The target is a type II toxin-antitoxin system HicA family toxin from Treponema.

Target sequence: MSSKEIVRILKDNGFVLIGQKGSHQKWHNAELGATTIVPCHGNNQLPIGTLYSIIRASKLEKSLFGF

Starting minibinder: EEEAEKAGFADEGEMVGFLKDMLKDYASDDDSEAEVAFIYDSVRITFNPFVEAMGKKRGKRVLKRLLKSIKKDGFSKNAVKIVKKLLKEL

All structures and binding outcomes here are computed predictions, not measurements.

## Candidate 1: position 14

The binder's glutamate 14, in helix 2, is mutated to asparagine. The glutamate hydrogen-bonds to the backbone of target Gly49. Predicted binding is essentially unchanged, so the starting design remains the reference, the best design so far. Asn14 only grazes Gly49, but new contacts elsewhere may compensate.

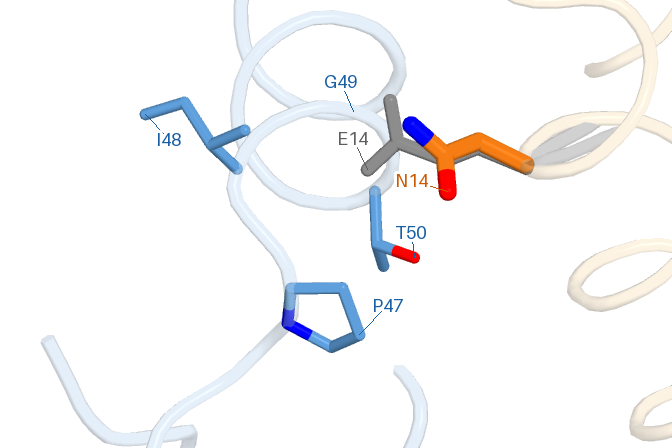
Glutamate 14 (gray) to asparagine (orange), with target Pro47, Ile48, Gly49 and Thr50 in blue. Each close-up shows one of several predicted models, with close polar atoms joined by dashes; the description keeps to bonds found in a majority of the models.

## Candidate 2: position 26

Tyrosine 26 to methionine replaces a helix 2 ring that scarcely reaches target Lys21. Predicted binding is greatly improved, and this becomes the reference. Met26 rests against target Lys21 and His24, and its backbone hydrogen-bonds to Lys21. A flexible, unbranched side chain probably fits where the rigid ring cannot.

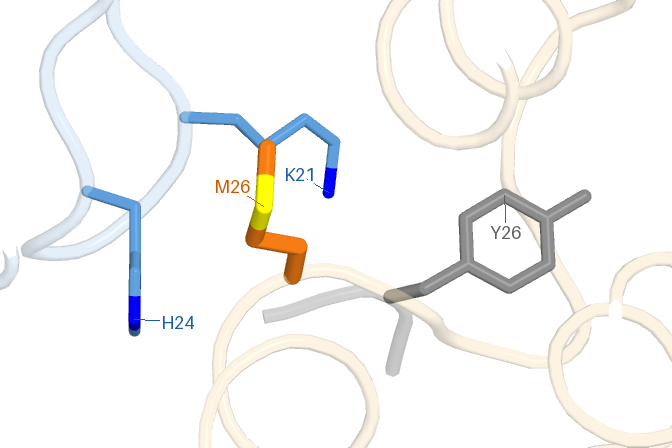
Tyrosine 26 to methionine, beside target Lys21 and His24.

## Candidate 3: position 8

In helix 1, glycine 8, which only brushes target Tyr52, becomes alanine. The mutation is computed to be favorable and is kept. Ala8 contacts target Ile48 and Tyr52, and binder Glu5 also gains contact with Tyr52. The methyl group likely adds hydrophobic contact while steadying the helix.

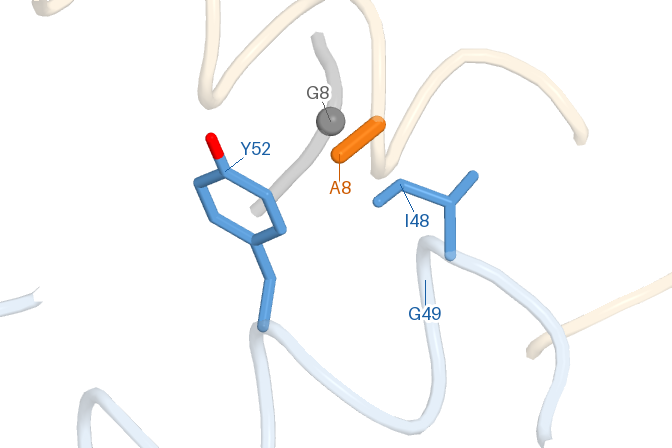
Glycine 8 to alanine, with target Ile48, Gly49 and Tyr52.

## Candidate 4: position 38

Phenylalanine 38 to asparagine removes a helix 3 ring lying across target Gly19, Gln20, Lys21 and Lys26. This is predicted to be tolerated, without gain, and the reference stands. Asn38 hydrogen-bonds to Lys26, which may offset the lost packing.

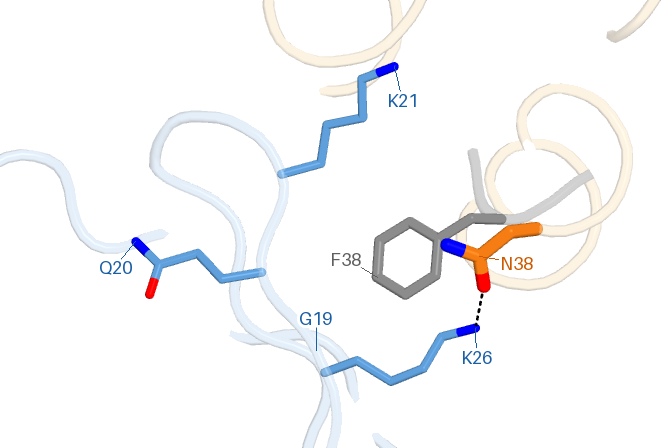
Phenylalanine 38 to asparagine, with target Gly19, Gln20, Lys21 and Lys26.

## Candidate 5: position 4

Alanine 4 to glycine trims a helix 1 residue in marginal contact with target Tyr52. Predicted binding is reduced, so alanine stays. Gly4 is similarly peripheral, while binder Glu1 loses its salt bridge to target Lys62. Glycine's flexibility may loosen the start of the helix.

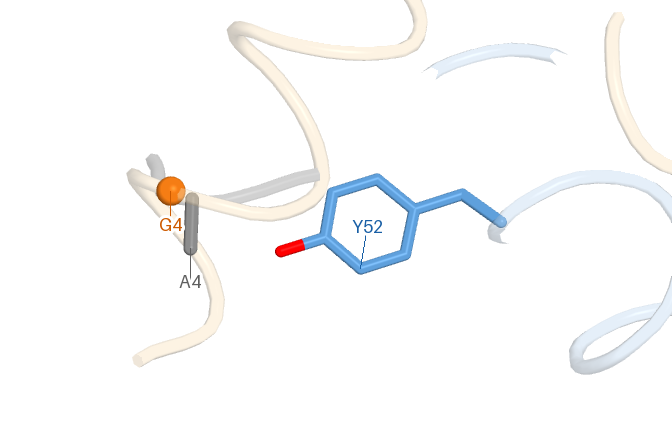
Alanine 4 to glycine, near target Tyr52.

## Candidate 6: position 42

Serine 42, which sits in helix 3 against target Ile37, becomes glutamate. The change is computed to be unfavorable and is dropped. Glu42 keeps that contact and reaches target Lys26, but forms no salt bridge. Confining a larger, charged group without a partner is a plausible cost.

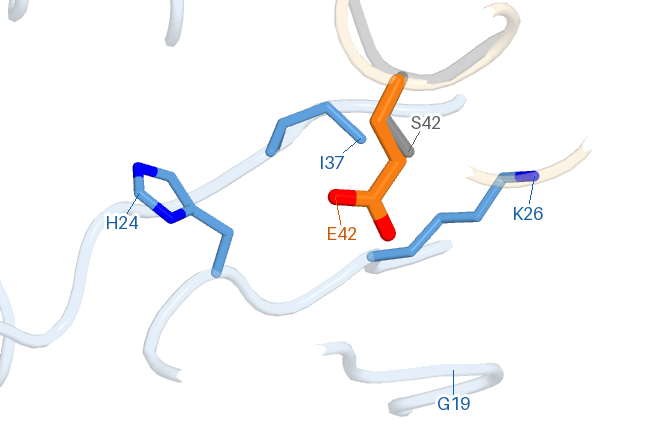
Serine 42 to glutamate, with target Lys26 and Ile37.

## Candidate 7: position 18

Phenylalanine 18 to isoleucine alters a helix 2 residue touching target Pro39 and Thr50. Predicted binding is about the same, and the reference is retained. Ile18 meets target Gly49 and Thr50 instead, suggesting that a smaller hydrophobic group can serve here.

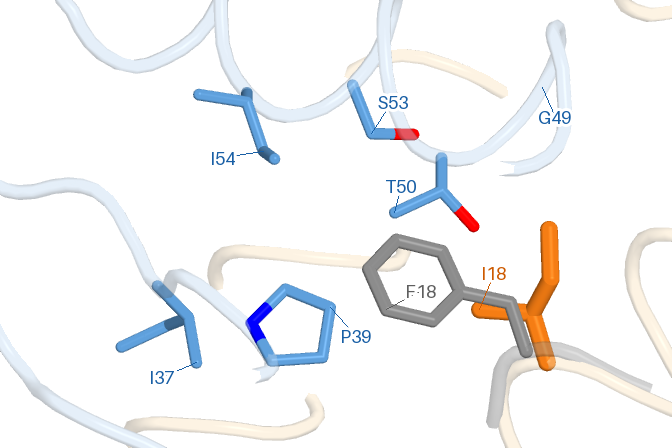
Phenylalanine 18 to isoleucine, with target Pro39, Gly49 and Thr50.

## Candidate 8: position 38

Phenylalanine 38 to tryptophan enlarges the ring covering target Gly19, Gln20, Lys21 and Lys26. The mutation is computed to be neutral and is not adopted. Trp38 covers the same residues and adds a hydrogen bond from its backbone to Lys26. Binder Ile45 loses contact with target Ile37, perhaps canceling any benefit.

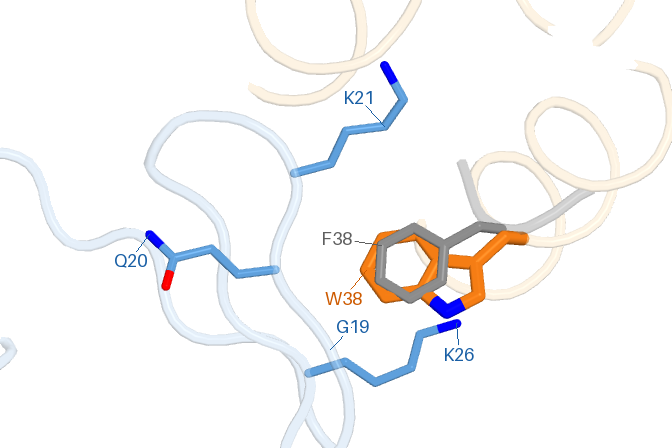
Phenylalanine 38 to tryptophan, with target Gly19, Gln20, Lys21 and Lys26.

## Candidate 9: position 18

Phenylalanine 18, still against target Pro39 and Thr50, now becomes leucine. With predicted binding effectively unchanged, phenylalanine stays. Leu18 retains only Thr50. As with isoleucine, the ring and its Pro39 contact appear dispensable.

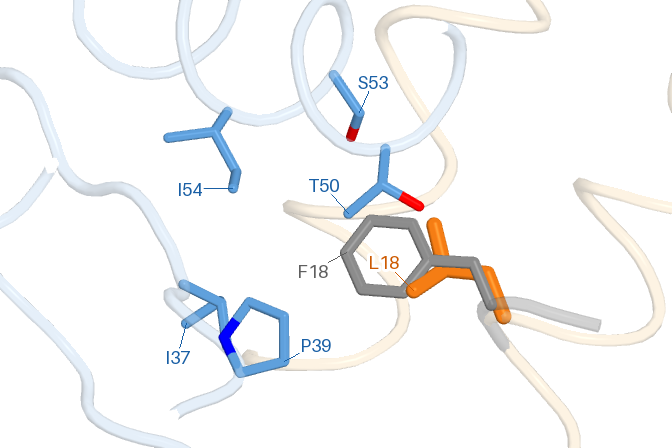
Phenylalanine 18 to leucine, near target Pro39 and Thr50.

## Candidate 10: position 53

Alanine 53 to valine enlarges a helix 3 residue that hardly reaches target Arg56. This is predicted to be advantageous and enters the reference. Val53 now leans against Arg56, probably because its extra methyl groups reach the nonpolar stretch of the arginine side chain.

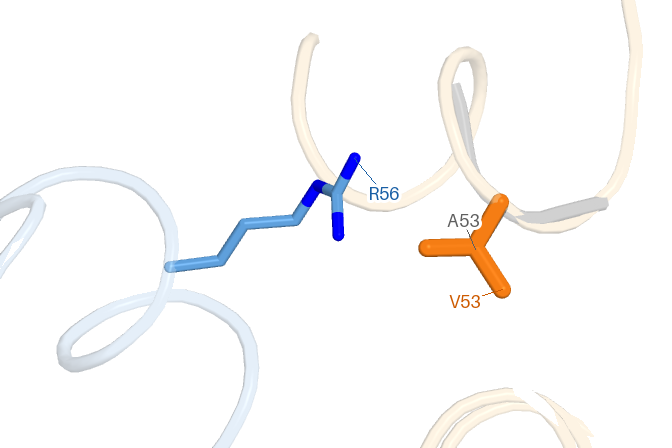
Alanine 53 to valine, beside target Arg56.

## Candidate 11: position 14

Glutamate 14 is shortened to aspartate. In the current reference, it contacts target Pro47 and Gly49 and hydrogen-bonds to the backbones of Gly49 and Thr50. Predicted binding holds steady, and the reference stands. Asp14 loses Pro47, keeps the Gly49 interactions and bonds to the Thr50 side chain, so either acid seems able to engage this target helix.

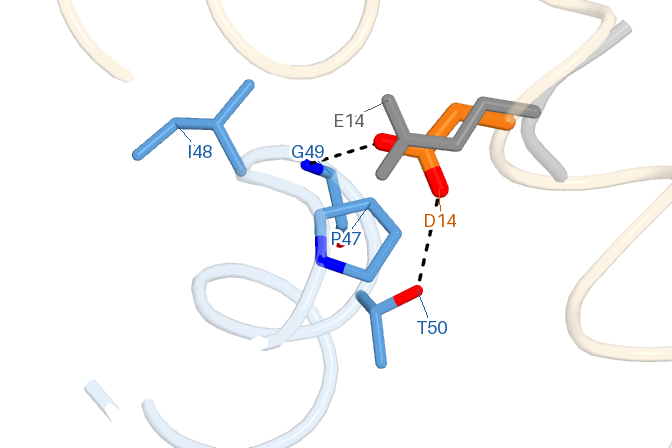
Glutamate 14 to aspartate, with target Pro47, Gly49 and Thr50.

## Candidate 12: position 1

Glutamate 1 to serine changes the binder's N-terminus, now only in faint contact with target Lys62. Predicted binding is improved, and the mutation is carried forward. Ser1 has no consistent target partner, so the contacts do not explain the gain.

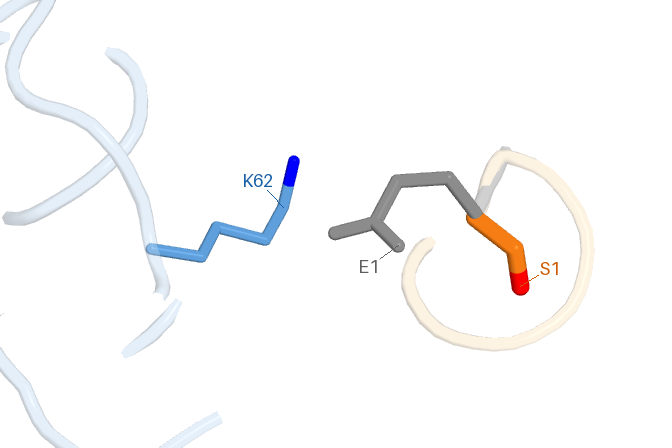
Glutamate 1 to serine, with target Lys62.

## Candidate 13: position 45

Isoleucine 45, in helix 3 against the target's strand residues Thr35 and Ile37, becomes phenylalanine. The mutation is predicted to be damaging and is discarded. Phe45 keeps Thr35 but trades Ile37 for target Lys26. The flat ring likely fits this surface less well than a compact, branched side chain.

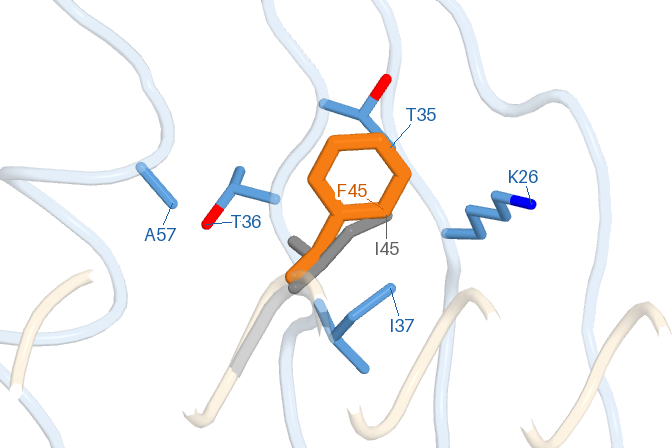
Isoleucine 45 to phenylalanine, with target Lys26, Thr35 and Ile37.

## Candidate 14: position 25

Aspartate 25, in helix 2, becomes tyrosine. The aspartate nestles against target Gly22, Ser23 and His24, hydrogen-bonding to the Ser23 backbone and to His24. Predicted binding is reduced, and aspartate stays. Tyr25 touches target His24 and His41 but makes neither bond, and binder Asp21 also loses its bond to His24. Disrupting this polar network is the likely cost.

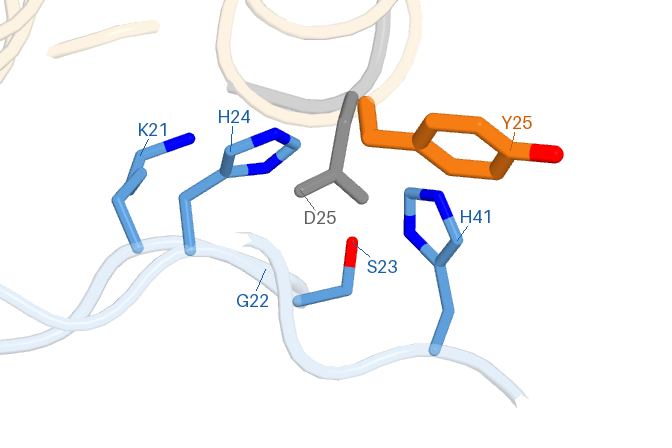
Aspartate 25 to tyrosine, with target Gly22, Ser23, His24 and His41.

## Candidate 15: position 35

Glutamate 35 to tyrosine replaces a helix 3 acid lying alongside target Lys21. This is computed to be unfavorable and is not kept. Tyr35 still contacts Lys21, but binder Met26 loses its backbone bond to that lysine, and binder Asp25 loses packing with target Ser23 and His24. Added bulk or lost charge complementarity may be responsible.

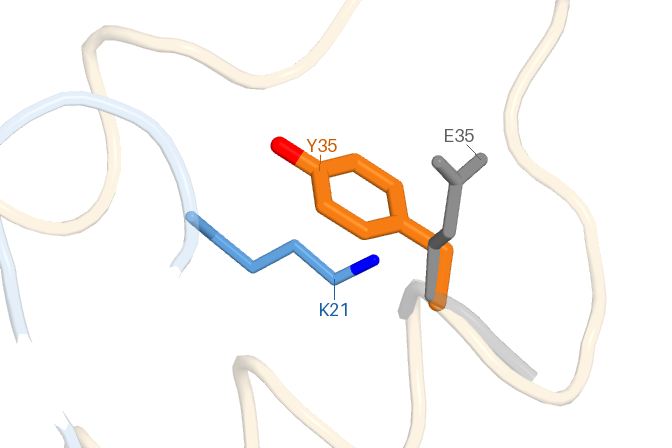
Glutamate 35 to tyrosine, beside target Lys21.

## Candidate 16: position 38

Phenylalanine 38 to tryptophan recurs on the updated reference, where the ring still spans target Gly19, Gln20, Lys21 and Lys26. Again predicted binding is essentially unchanged, and phenylalanine stays. Trp38 preserves those contacts and adds its backbone bond to Lys26, this time with no loss elsewhere. The larger ring apparently offers little in either setting.

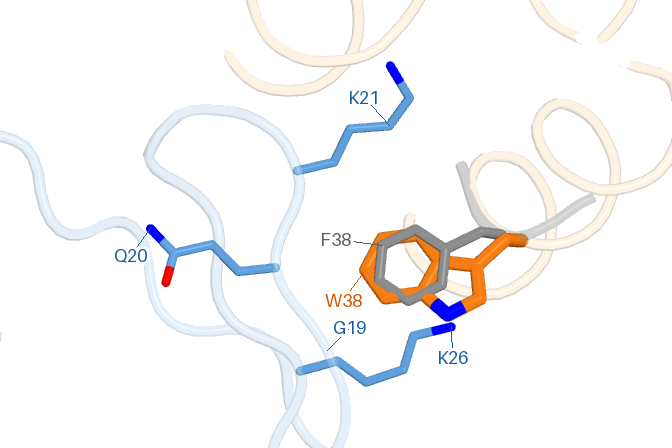
Phenylalanine 38 to tryptophan, beside target Gly19, Gln20, Lys21 and Lys26.

## Candidate 17: position 25

Aspartate 25, the hydrogen-bond partner of target Ser23 and His24, becomes histidine. The change is predicted to be damaging, leaving the reference in place. His25 touches only His24 and makes neither bond. Together with the tyrosine result, this suggests that the target loop suits a small carboxylate better than a ring.

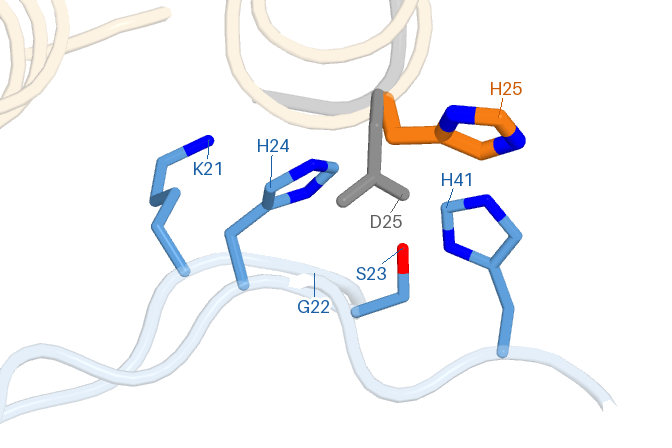
Aspartate 25 to histidine, with target Gly22, Ser23 and His24.

## The resulting design

Candidate 12 ranks highest, with predicted binding greatly improved over the start. It combines tyrosine 26 to methionine, glycine 8 to alanine, alanine 53 to valine and glutamate 1 to serine.

Final sequence: SEEAEKAAFADEGEMVGFLKDMLKDMASDDDSEAEVAFIYDSVRITFNPFVEVMGKKRGKRVLKRLLKSIKKDGFSKNAVKIVKKLLKEL

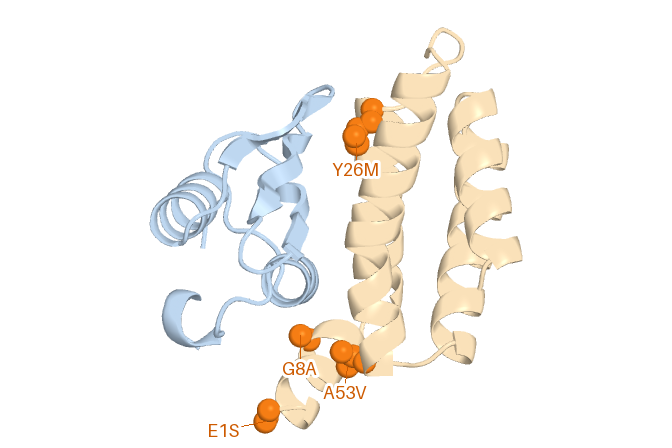
The final complex, with the target pale blue, the binder pale orange and side chains that differ from the start as orange spheres.

## What this target wants

Around target Lys21 to His24, the predictions favor flexible methionine at binder position 26 and hydrogen-bonding aspartate at 25. Other binder acids surround this area in the model: Asp21 bonds to target His24 and His41, Asp31 and Glu35 meet target Lys21, and Asp41 pairs with target Lys26. Of these, only Glu35 is tested by mutation.

Elsewhere, the predictions favor compact nonpolar groups on the binder: Ala8 against target Ile48 and Tyr52, Val53 against target Arg56, and Ile45 against target Thr35 and Ile37. Serine is preferred to glutamate at binder positions 1 and 42. Other sites are more permissive: 14 accepts either acid or asparagine, 18 accepts phenylalanine, isoleucine or leucine, and 38 accepts phenylalanine, tryptophan or asparagine.

The predictions argue against glycine at binder positions 4 and 8, tyrosine or histidine at 25, tyrosine at 26 or 35, and phenylalanine at 45.